The target's chain ends in a phenylalanine, a large, greasy aromatic side chain on the very last residue. Around that tail lies the rest of the site: a helix carrying a leucine and a histidine, and a stretch rich in acidic residues. The target is a HEAT repeat domain-containing protein from Actinokineospora, and the sequence shown may be only one domain of it.

Target sequence: MDDKSRAELLGIVRRGEVVSATDALLCIVLNEPDNRWVEQVVLECLEAGKTEAVRQLAVTCVGHIVRLHGELVDSRLRRKLDEYAKDPTYAGLVEAARDDIEVYERRGPF

The final phenylalanine is F110. The helix residues are H64, R67, L68 and H69, and the acidic stretch includes D99, D100, E102 and E105.

The binder is a nanobody, a single antibody domain that holds its target mainly through three loops, CDR1, CDR2 and CDR3.

Starting binder sequence: QVQLVESGGRLVQTGGSLRLSCAASGDTSLVVTIGWFRQAPGKEREFVAAIIAIAGKTYYADSVAGRFTISRDNAKNTVALQMNSLKPEDTAIYYCAAATLFSGPREYSYWGQGTQVTVSS

Here is the predicted structure of the unmutated complex.
């Protein structure tokens, strides 16, 4: 994506209106090839996301990143998954993301 | 829906080489992984190789590592399997498969018809 599109989508994510913010976050994750920047956006949502829906999608997007890129670069994402695992609201989503990490980063998608 | 069509399977001699191709069409935007599997008569289908569509990261079964190479061709919807140093135990029907973002972690949701590879002594 170009710099203007990145800034527009990130602004939508930060405003935190549920439908537009979740659509924008998913758009960033699916379409941006720079996985380091994508990880920073997802990390920001895990740290400061305004709604449960945005935070839930952010947890799921950790799994999407590893499916799309074969790795997680920023160790803070793994730490955040561990923190979120303690909350029953997110525990199932964390387990799914951890399965994706095991499969795509370590063992292979087979 | 995603359609996969394999091509390139044929008879080759031990030590020979062969290139298989997989053409994907349909709703390919959600495809995250394309893989090759194979099935010999009387055996279970087994994993051969996979490639992540965006990142290009590759995975290989131990039995083919160093001999087979998976790659994307110039058309983004085409994946190739280059098979070198072929052995009789590589004889099988080779299937192309696609996993989407919504597939399970080890699930491939779409499968081709298969292409026969036969390696003779």
């Amino acid at each position: 994506m170009d710099d203007k599109s990145r800034a527009e989508l990130l602004g939508i994510v930060r405003r935190g209106e549920v439908v537009s913010a979740t659509d924008a976050l998913l758009c960033i994750v699916l379409n941006e090839p720079d996985n380091r920047w994508v990880e920073q956006v997802v990390l920001e949502c895990l740290e400061a996301g305004k709604t449960e829906a945005v935070r839930q999608l952010a947890v799921t997007c950790v799994g999407h990143i590893v499916r799309l890129h074969g790795e997680l670069v920023d160790s803070r994402l793994r730490r955040k998954l561990d923190e979120y695992a303690k909350d029953p609201t997110y525990a199932g989503l964390v387990e799914a993301a951890r399965d994706d990490i095991e499969v795509y980063e370590r063992r292979g998608p087979f | 829906q995603v359609q996969l069509v394999e091509s390139g399977g044929r008879l080759v001699q031990t030590g020979g080489s062969l290139r298989l191709s997989c053409a994907a069409s349909g709703d390919t935007s959600l495809v995250v992984t394309i893989g090759w599997f194979r099935q010999a008569p009387g055996k279970e289908r087994e994993f051969v190789a996979a490639i992540i569509a965006i990142a290009g990261k590759t995975y290989y079964a131990d039995s083919v590592a160093g001999r087979f190479t998976i790659s994307r061709d110039n058309a983004k919807n085409t994946v190739a399997l280059q098979m070198n140093s072929l052995k009789p135990e590589d004889t099988a029907i080779y299937y192309c498969a696609a996993a989407t973002l919504f597939s399970g972690p080890r699930e491939y949701s779409y499968w081709g018809q298969g292409t026969q590879v036969t390696v003779s002594s």

Residues are numbered sequentially along each chain as shown, not by an antibody numbering scheme. Every structure and every binding outcome below is computed, not measured, so read each effect as a prediction drawn from a model.

At the start, the binder's CDR2 lies over L68 and H69, and its CDR3 runs from H64 and R67 towards V103 and F110. Each step edits the running best, meaning the best design so far.

## Step 1: I54Y and K57T

Both edits are in CDR2. I54 packs against the target's L68. K57 uses its side chain to hydrogen-bond to the backbone of G70, Y104 and E105, and it also rests on G70.

Under I54Y and K57T, the predicted affinity of this binder moves downward, so the running best stays as it is. Y54 actually gains contacts: it packs on P33, L68 and H69, and its side chain hydrogen-bonds to the backbone of E32. T57 keeps only a marginal touch on H69. The likelier weak point is threonine, too short to replace lysine's reach, but the paired edits leave this unproven.

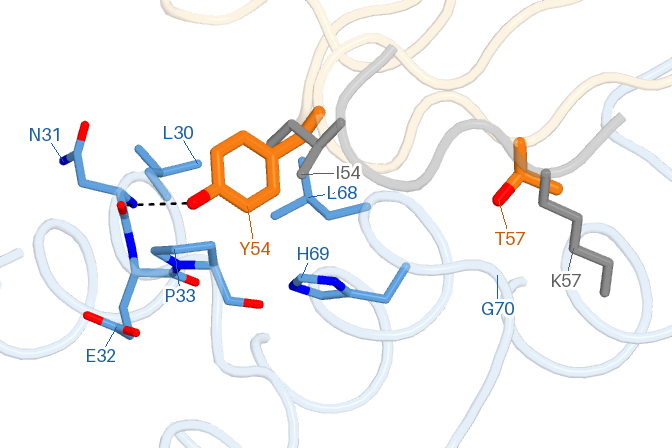
Close-up of I54Y and K57T, with the old side chains in gray, the new ones in orange and target residues L30, N31, E32, P33, L68, H69 and G70 in blue. Only one of the repeated predictions is pictured each time, with dashes for its possible hydrogen bonds; the discussion ignores those that don't recur across predictions.

## Step 2: A55G and Y59D

These CDR2 edits involve two different kinds of contact. A55 shares a backbone-to-backbone hydrogen bond with L68 and packs on H69. Y59 packs on Y104, G108 and P109, and its side chain hydrogen-bonds to the backbone of Y104.

The binder is changed by A55G and Y59D. What follows for predicted binding is severe impairment, and neither edit is kept. The model finds no dependable placement for the variant, so there are no new contacts to read. A small, negatively charged aspartate is probably a poor stand-in for a broad aromatic ring, though A55G may contribute.

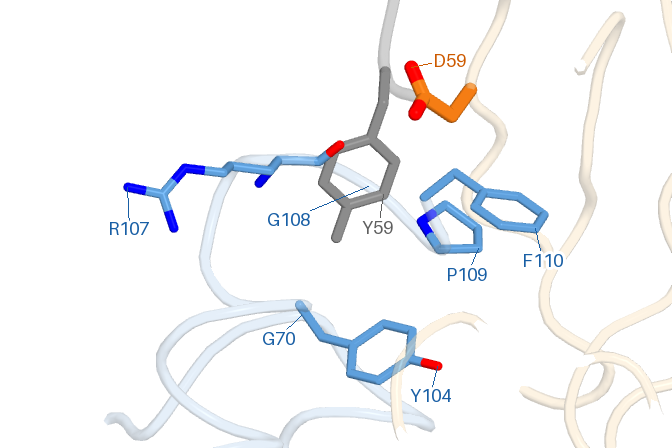
Close-up of Y59D, with target residues G70, Y104, R107, G108, P109 and F110.

## Step 3: V32F and L101S

V32, in CDR1, packs on L68. L101, in CDR3, packs on H64 and R67, and its backbone hydrogen-bonds to R67.

If V32F and L101S are made, the binder is predicted to bind the target far worse. The running best is unchanged. Once more the variant has no trustworthy placement. Serine is small and polar, so it probably cannot supply leucine's greasy contact, but the bulkier F32 could also be at fault.

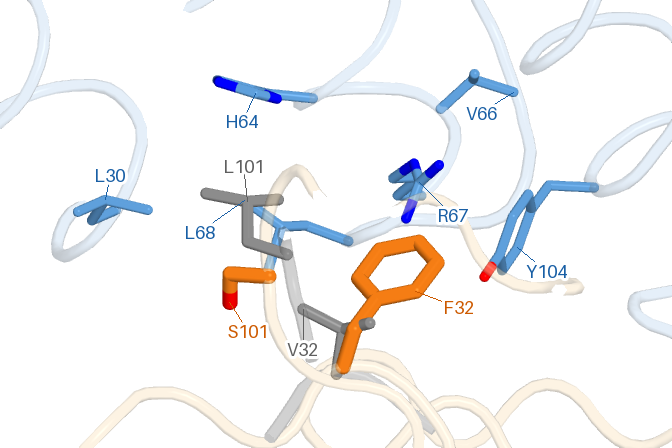
Close-up of V32F and L101S, with the variant laid onto the earlier design's pose and target residues L30, H64, V66, R67, L68 and Y104 drawn.

## Step 4: K57R and L101F

K57 still hydrogen-bonds through its side chain to the backbone of G70, Y104 and E105. L101 still packs on H64 and R67, with its backbone bonded to R67.

The comment attached to K57R with L101F is that the pair seems not to matter for predicted binding. It is not carried forward. R57 still packs on G70 but loses the hydrogen bonds. F101 reaches L26, L57, T60, C61 and H64, and its backbone bond moves from R67 to H64. Gains around the larger ring may offset the losses at 57.

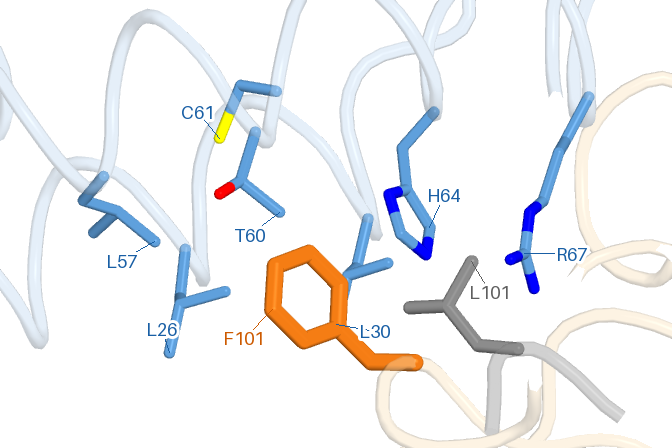
Close-up of L101F, with target residues L26, L30, L57, T60, C61, H64 and R67.

## Step 5: T100H

T100 sits in CDR3 and meets the target through its backbone, which hydrogen-bonds to R67.

Under T100H, the predicted affinity of this binder moves upward, and H100 joins the running best. The histidine keeps the same backbone bond, and its side chain makes no listed contact of its own. Elsewhere, the binder's T33 gains a hydrogen bond to Y104 and F102 packs on H64, while K57 and R106 each lose a bond. The edit stands alone, so the gain belongs to it, but the contacts do not clearly say why.

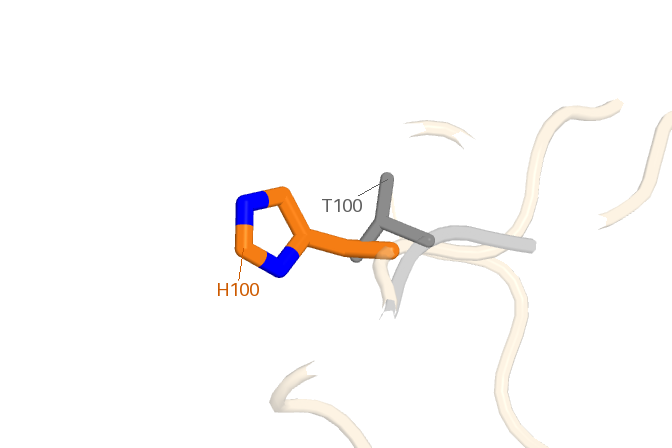
Close-up of T100H, where no target residue is close enough to be drawn.

## Step 6: Y59N

Y59 packs on Y104, G108 and P109, and its side chain hydrogen-bonds to the backbone of Y104. Here it is edited alone.

The binder is changed by Y59N. What follows for predicted binding is severe impairment, and Y59 stays. No reliable placement emerges. Asparagine is polar, as tyrosine's tip is, but it has no aromatic ring, which suggests that polarity alone is not enough here.

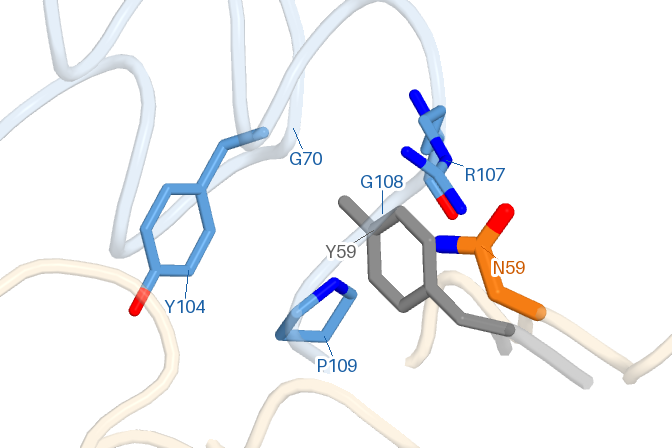
Close-up of Y59N, with target residues G70, Y104, R107, G108 and P109.

## Step 7: I54F and Y108V

I54, in CDR2, packs on L68. Y108, in CDR3, packs on P109 and hydrogen-bonds through its side chain to that residue's backbone.

If I54F and Y108V are made, the binder is predicted to bind the target better. Both edits enter the running best. F54 spreads over E32, P33, L68 and H69. V108 gives up P109 for F110, and the binder's T33, A50 and A99 also come to pack on F110. More greasy contact at both ends is a plausible reason, but the two edits cannot be credited separately.

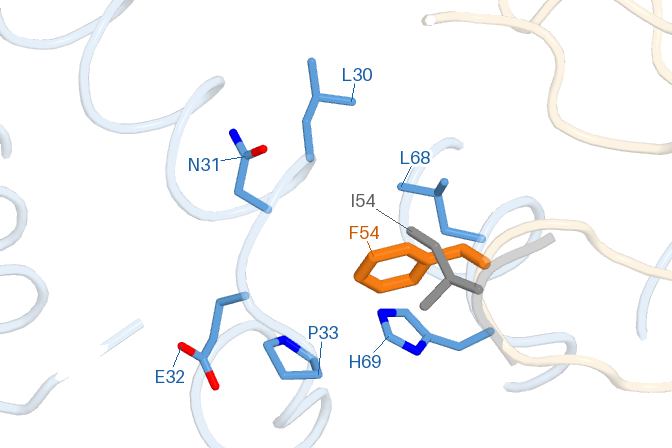
Close-up of I54F, with target residues L30, N31, E32, P33, L68 and H69.

## Step 8: T33W and R106H

T33, in CDR1, hydrogen-bonds to Y104 and packs on P109 and F110. R106, in CDR3, forms salt bridges with D99 and E102 and packs on V103, although the target's like-charged R107 is close by.

The comment attached to T33W with R106H is that the pair seems to hurt predicted binding badly. Neither is kept. W33 retains the hydrogen bond and adds packing on Y104. H106 still packs on V103 and bonds to the backbone of P109, but both salt bridges are gone, as are the contacts of A50 and A99 with F110. Losing arginine's full positive charge beside acidic residues may explain part of the fall.

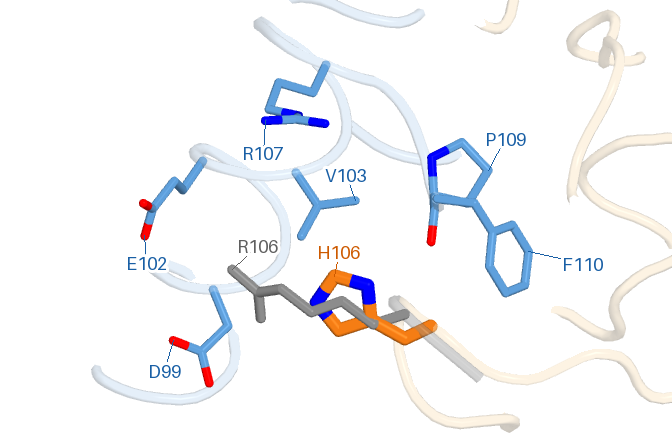
Close-up of R106H, with target residues D99, E102, V103, R107, P109 and F110.

## Step 9: L101F

L101 packs on H64 and R67, with its backbone bonded to R67. This time the edit comes without a partner.

Under L101F, the predicted affinity of this binder moves downward, so L101 remains. F101 keeps the backbone bond and packs on the target's L30, H64, R67 and L68. Meanwhile T33 loses its bond to Y104, H100 its bond to R67, and F102 its packing on H64. The larger ring probably gains local contact at its neighbours' expense.

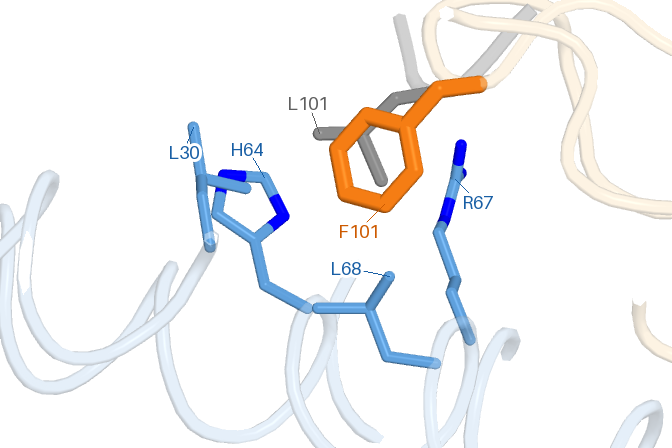
Close-up of L101F, with target residues L30, H64, R67 and L68.

## Step 10: I52K and P105A

I52, in CDR2, packs on L68 and Y104. P105, in CDR3, packs on D99, D100, V103 and Y104 and shares a backbone-to-backbone hydrogen bond with F110.

The binder is changed by I52K and P105A. What follows for predicted binding is severe impairment, and both edits are dropped. K52 keeps L68 and bonds to the backbone of R67, but loses Y104. A105 keeps only V103. Alanine's smaller surface may be one cause, though the lysine is not cleared.

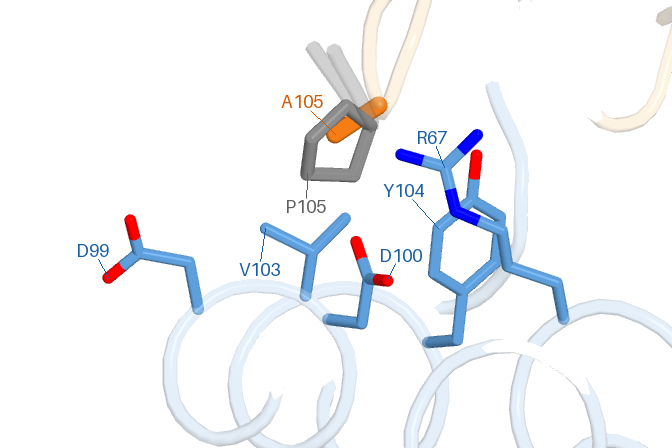
Close-up of P105A, with target residues R67, D99, D100, V103 and Y104.

## Step 11: I52L and L101N

I52 packs on L68 and Y104. L101 packs on H64 and R67 and holds R67 through its backbone.

If I52L and L101N are made, the binder is predicted to bind the target far worse. The running best stands. L52 touches Y104 but no longer L68, and N101 keeps only the backbone bond. Polar asparagine probably cannot replace leucine's greasy packing, while the share due to I52L stays open.

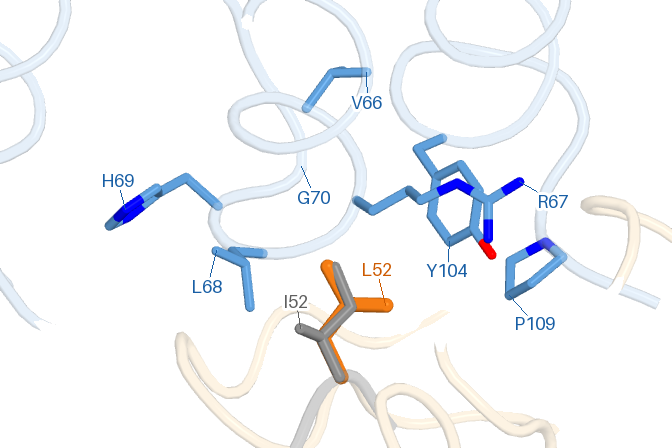
Close-up of I52L, with target residues V66, R67, L68, H69, G70, Y104 and P109.

## Step 12: F54Y and P105R

F54 packs on E32, P33, L68 and H69. P105 covers D99, D100, V103 and Y104 and has its backbone bond to F110.

The comment attached to F54Y with P105R is that the pair seems to hurt predicted binding badly. Neither goes forward. Y54 keeps only P33 and H69. R105 gains a salt bridge with D99 and packs on D99 and V103, but the bond to F110 goes. One new charge pair apparently does not repay the contact lost across the two positions.

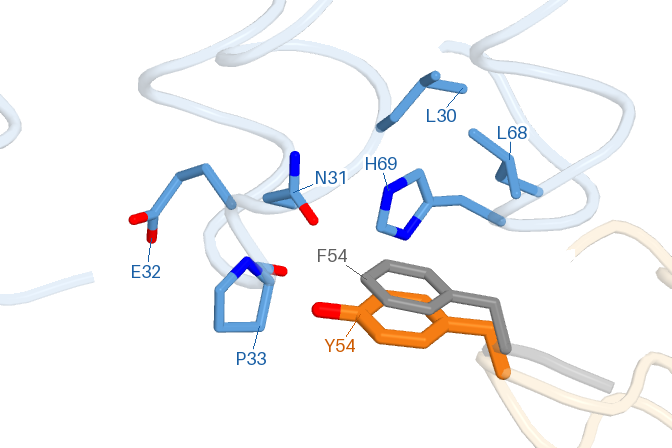
Close-up of F54Y, with target residues L30, N31, E32, P33, L68 and H69.

## Step 13: V32A and F54V

V32 now makes only slight contact with R67, L68 and Y104. F54 packs on E32, P33, L68 and H69.

Under V32A and F54V, the predicted affinity of this binder moves downward, and the running best is retained. A32 grazes R67 and L68. V54 holds P33, L68 and H69 and adds a backbone-to-backbone bond with L68, but leaves E32. Both replacements are smaller, so reduced coverage is a reasonable guess, with no way to divide the blame.

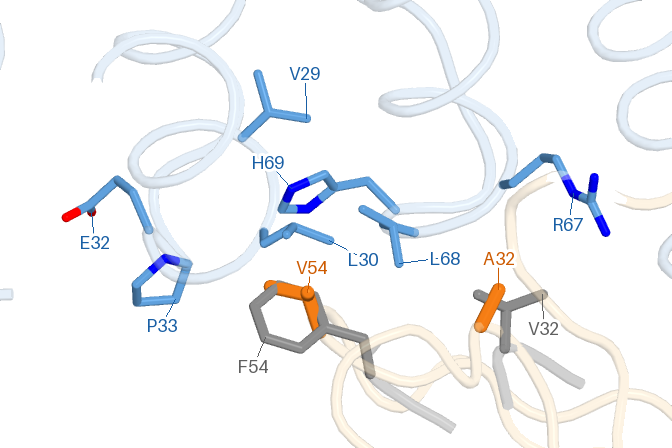
Close-up of F54V and V32A, with target residues V29, L30, E32, P33, R67, L68 and H69.

## Step 14: Y59I

Y59 packs on Y104, G108 and P109, and its side chain bonds to the backbone of Y104.

The binder is changed by Y59I. What follows for predicted binding is severe impairment, so the tyrosine stays. I59 still packs on G108 and P109 but loses Y104 entirely. Isoleucine is greasy, yet it has neither an aromatic ring nor a polar group to hydrogen-bond, which probably accounts for the drop.

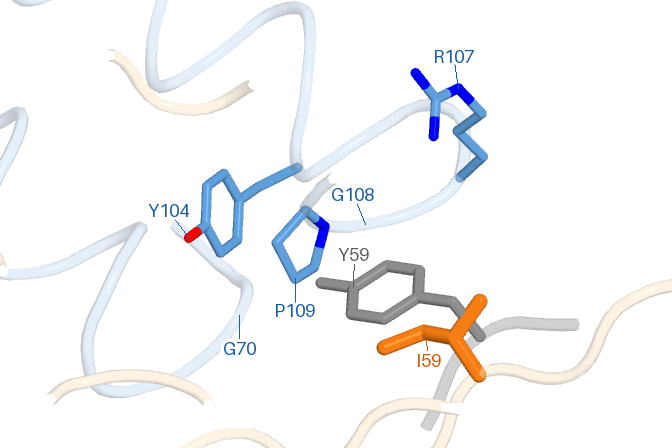
Close-up of Y59I, with target residues G70, Y104, R107, G108 and P109.

## Step 15: F54K and A55G

F54 packs on E32, P33, L68 and H69. Its neighbour A55 packs on H69 and shares a backbone-to-backbone bond with L68.

If F54K and A55G are made, the binder is predicted to bind the target worse. Neither is adopted. K54 bonds through its side chain to the backbone of the target's L30 but packs only on L68. G55 has just a faint touch on L68 and H69. A thin, charged chain probably covers this greasy patch less well than a ring, though A55G confuses the picture.

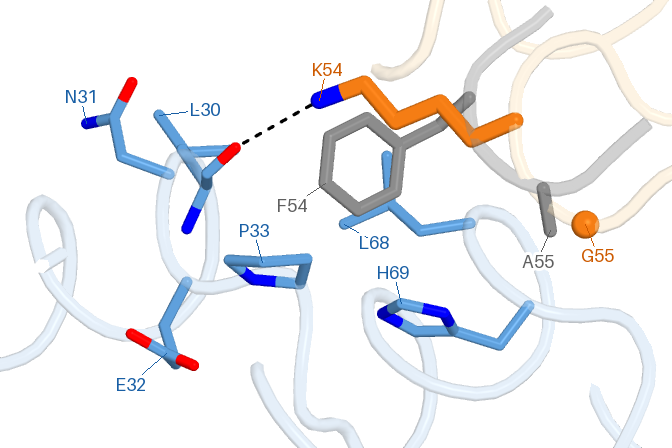
Close-up of F54K and A55G, with target residues L30, N31, E32, P33, L68 and H69.

## Step 16: A53L and S103G

A53, in CDR2, has no steady contact with the target. S103, in CDR3, hydrogen-bonds to R67 through its backbone.

The comment attached to A53L with S103G is that the pair seems to help predicted binding. Both edits join the running best. L53 still has no steady contact, and G103 keeps the same backbone bond. The only listed gain is F54 packing on N31. The contacts do not explain the improvement or show which edit matters.

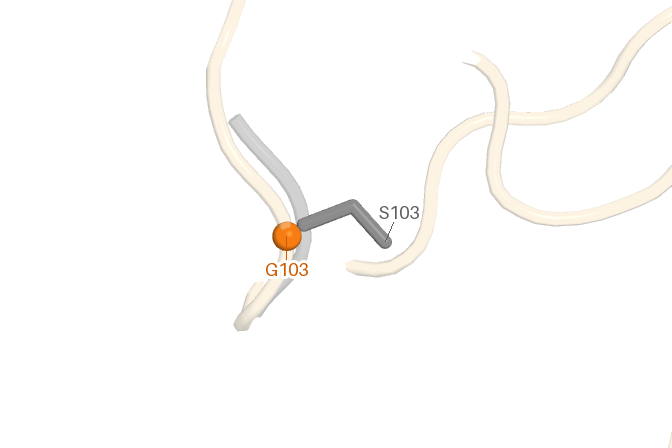
Close-up of S103G, where no target residue is close enough to be drawn.

## Step 17: K57S and R106V

K57 packs on G70 and bonds through its side chain to the backbone of G70 and Y104. R106 has a salt bridge with E102 and packs on V103.

Under K57S and R106V, the predicted affinity of this binder moves downward, and both original residues stay. S57 barely reaches H69. V106 packs on V103 and F110 but has no charge to pair with E102. Y59 also loses its contacts with Y104. The loss of two positive side chains near acidic residues is a likely factor, not separable by position.

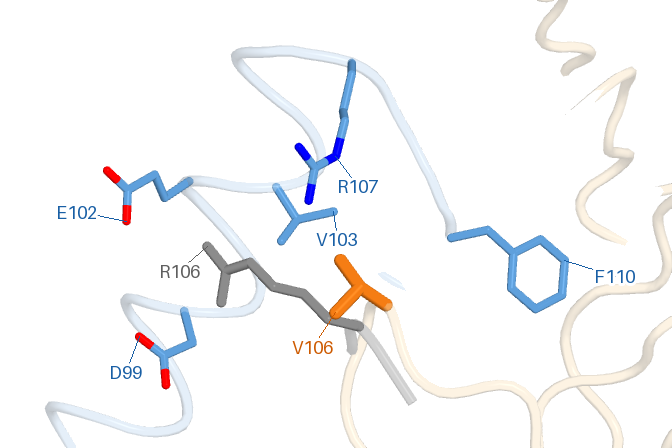
Close-up of R106V, with target residues D99, E102, V103, R107 and F110.

## Step 18: L101G and R106Y

L101 packs on H64 and R67 and bonds to R67 through its backbone. R106 pairs with E102 and packs on V103.

The binder is changed by L101G and R106Y. What follows for predicted binding is severe impairment, and the running best is left unchanged. G101 keeps only the backbone bond. Y106 packs on R67, D99, V103 and Y104 and hydrogen-bonds to D100, but the salt bridge is gone. Glycine has no side chain to cover H64 and R67, which may outweigh the tyrosine's gains.

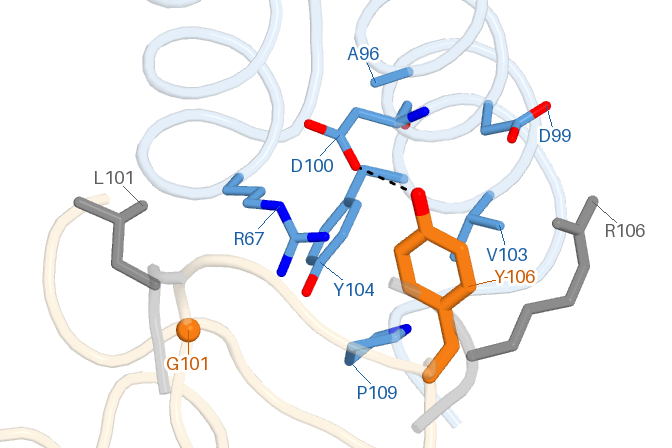
Close-up of R106Y and L101G, with target residues R67, A96, D99, D100, V103, Y104 and P109.

## The overall best

The best design is the one reached at step 16. It differs from the start by A53L, I54F, T100H, S103G and Y108V, and its predicted binding is far better than the starting design's.

Final binder sequence: QVQLVESGGRLVQTGGSLRLSCAASGDTSLVVTIGWFRQAPGKEREFVAAIILFAGKTYYADSVAGRFTISRDNAKNTVALQMNSLKPEDTAIYYCAAAHLFGGPREVSYWGQGTQVTVSS

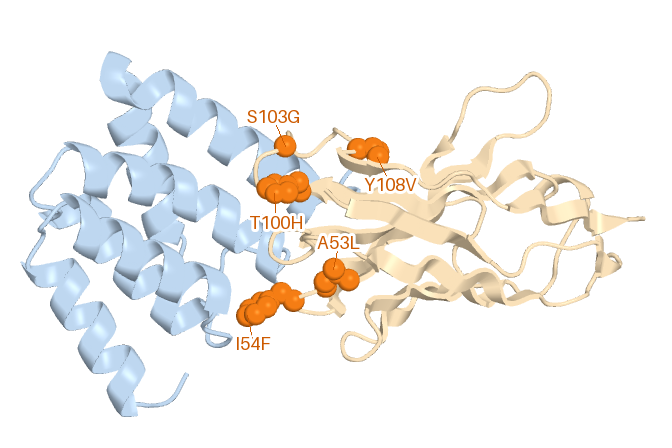
The whole final complex, with the target in pale blue, the binder in pale orange and the side chains that differ from the start as orange spheres.

## What this target wants from a binder

The clearest lesson is at Y59. The predictions favor keeping this tyrosine, which combines an aromatic ring with a side-chain hydrogen bond to the backbone of Y104. Asparagine and isoleucine each fail badly alone, and aspartate does so alongside A55G.

At 101, they favor leucine against H64 and R67. Phenylalanine alone is worse in the later background, though it was neutral with K57R earlier. Serine, asparagine and glycine all accompany large losses, each with a partner edit.

At 54, a broad, greasy ring looks best over P33, L68 and H69. Phenylalanine arrived with Y108V, and tyrosine, valine and lysine were also tested only in pairs, so this preference is less certain. The same caution applies to keeping I52 and P105, whose replacements all came in pairs that fell far.

Around F110, the final model gathers F37, F47, A50, A97, A99 and V108, a greasy surround that suits an aromatic tail. Near the acidic stretch, the predictions lean towards a positive R106 to pair with E102, and towards a long, positive side chain at 57. Neither position was isolated.

H100 is favored by a single-edit test, but its benefit, like that of L53 with G103, is not explained by direct contacts. What to avoid, on these predictions, is removing Y59's ring, putting small or polar side chains at 101, or trading away R106's charge for a few extra contacts.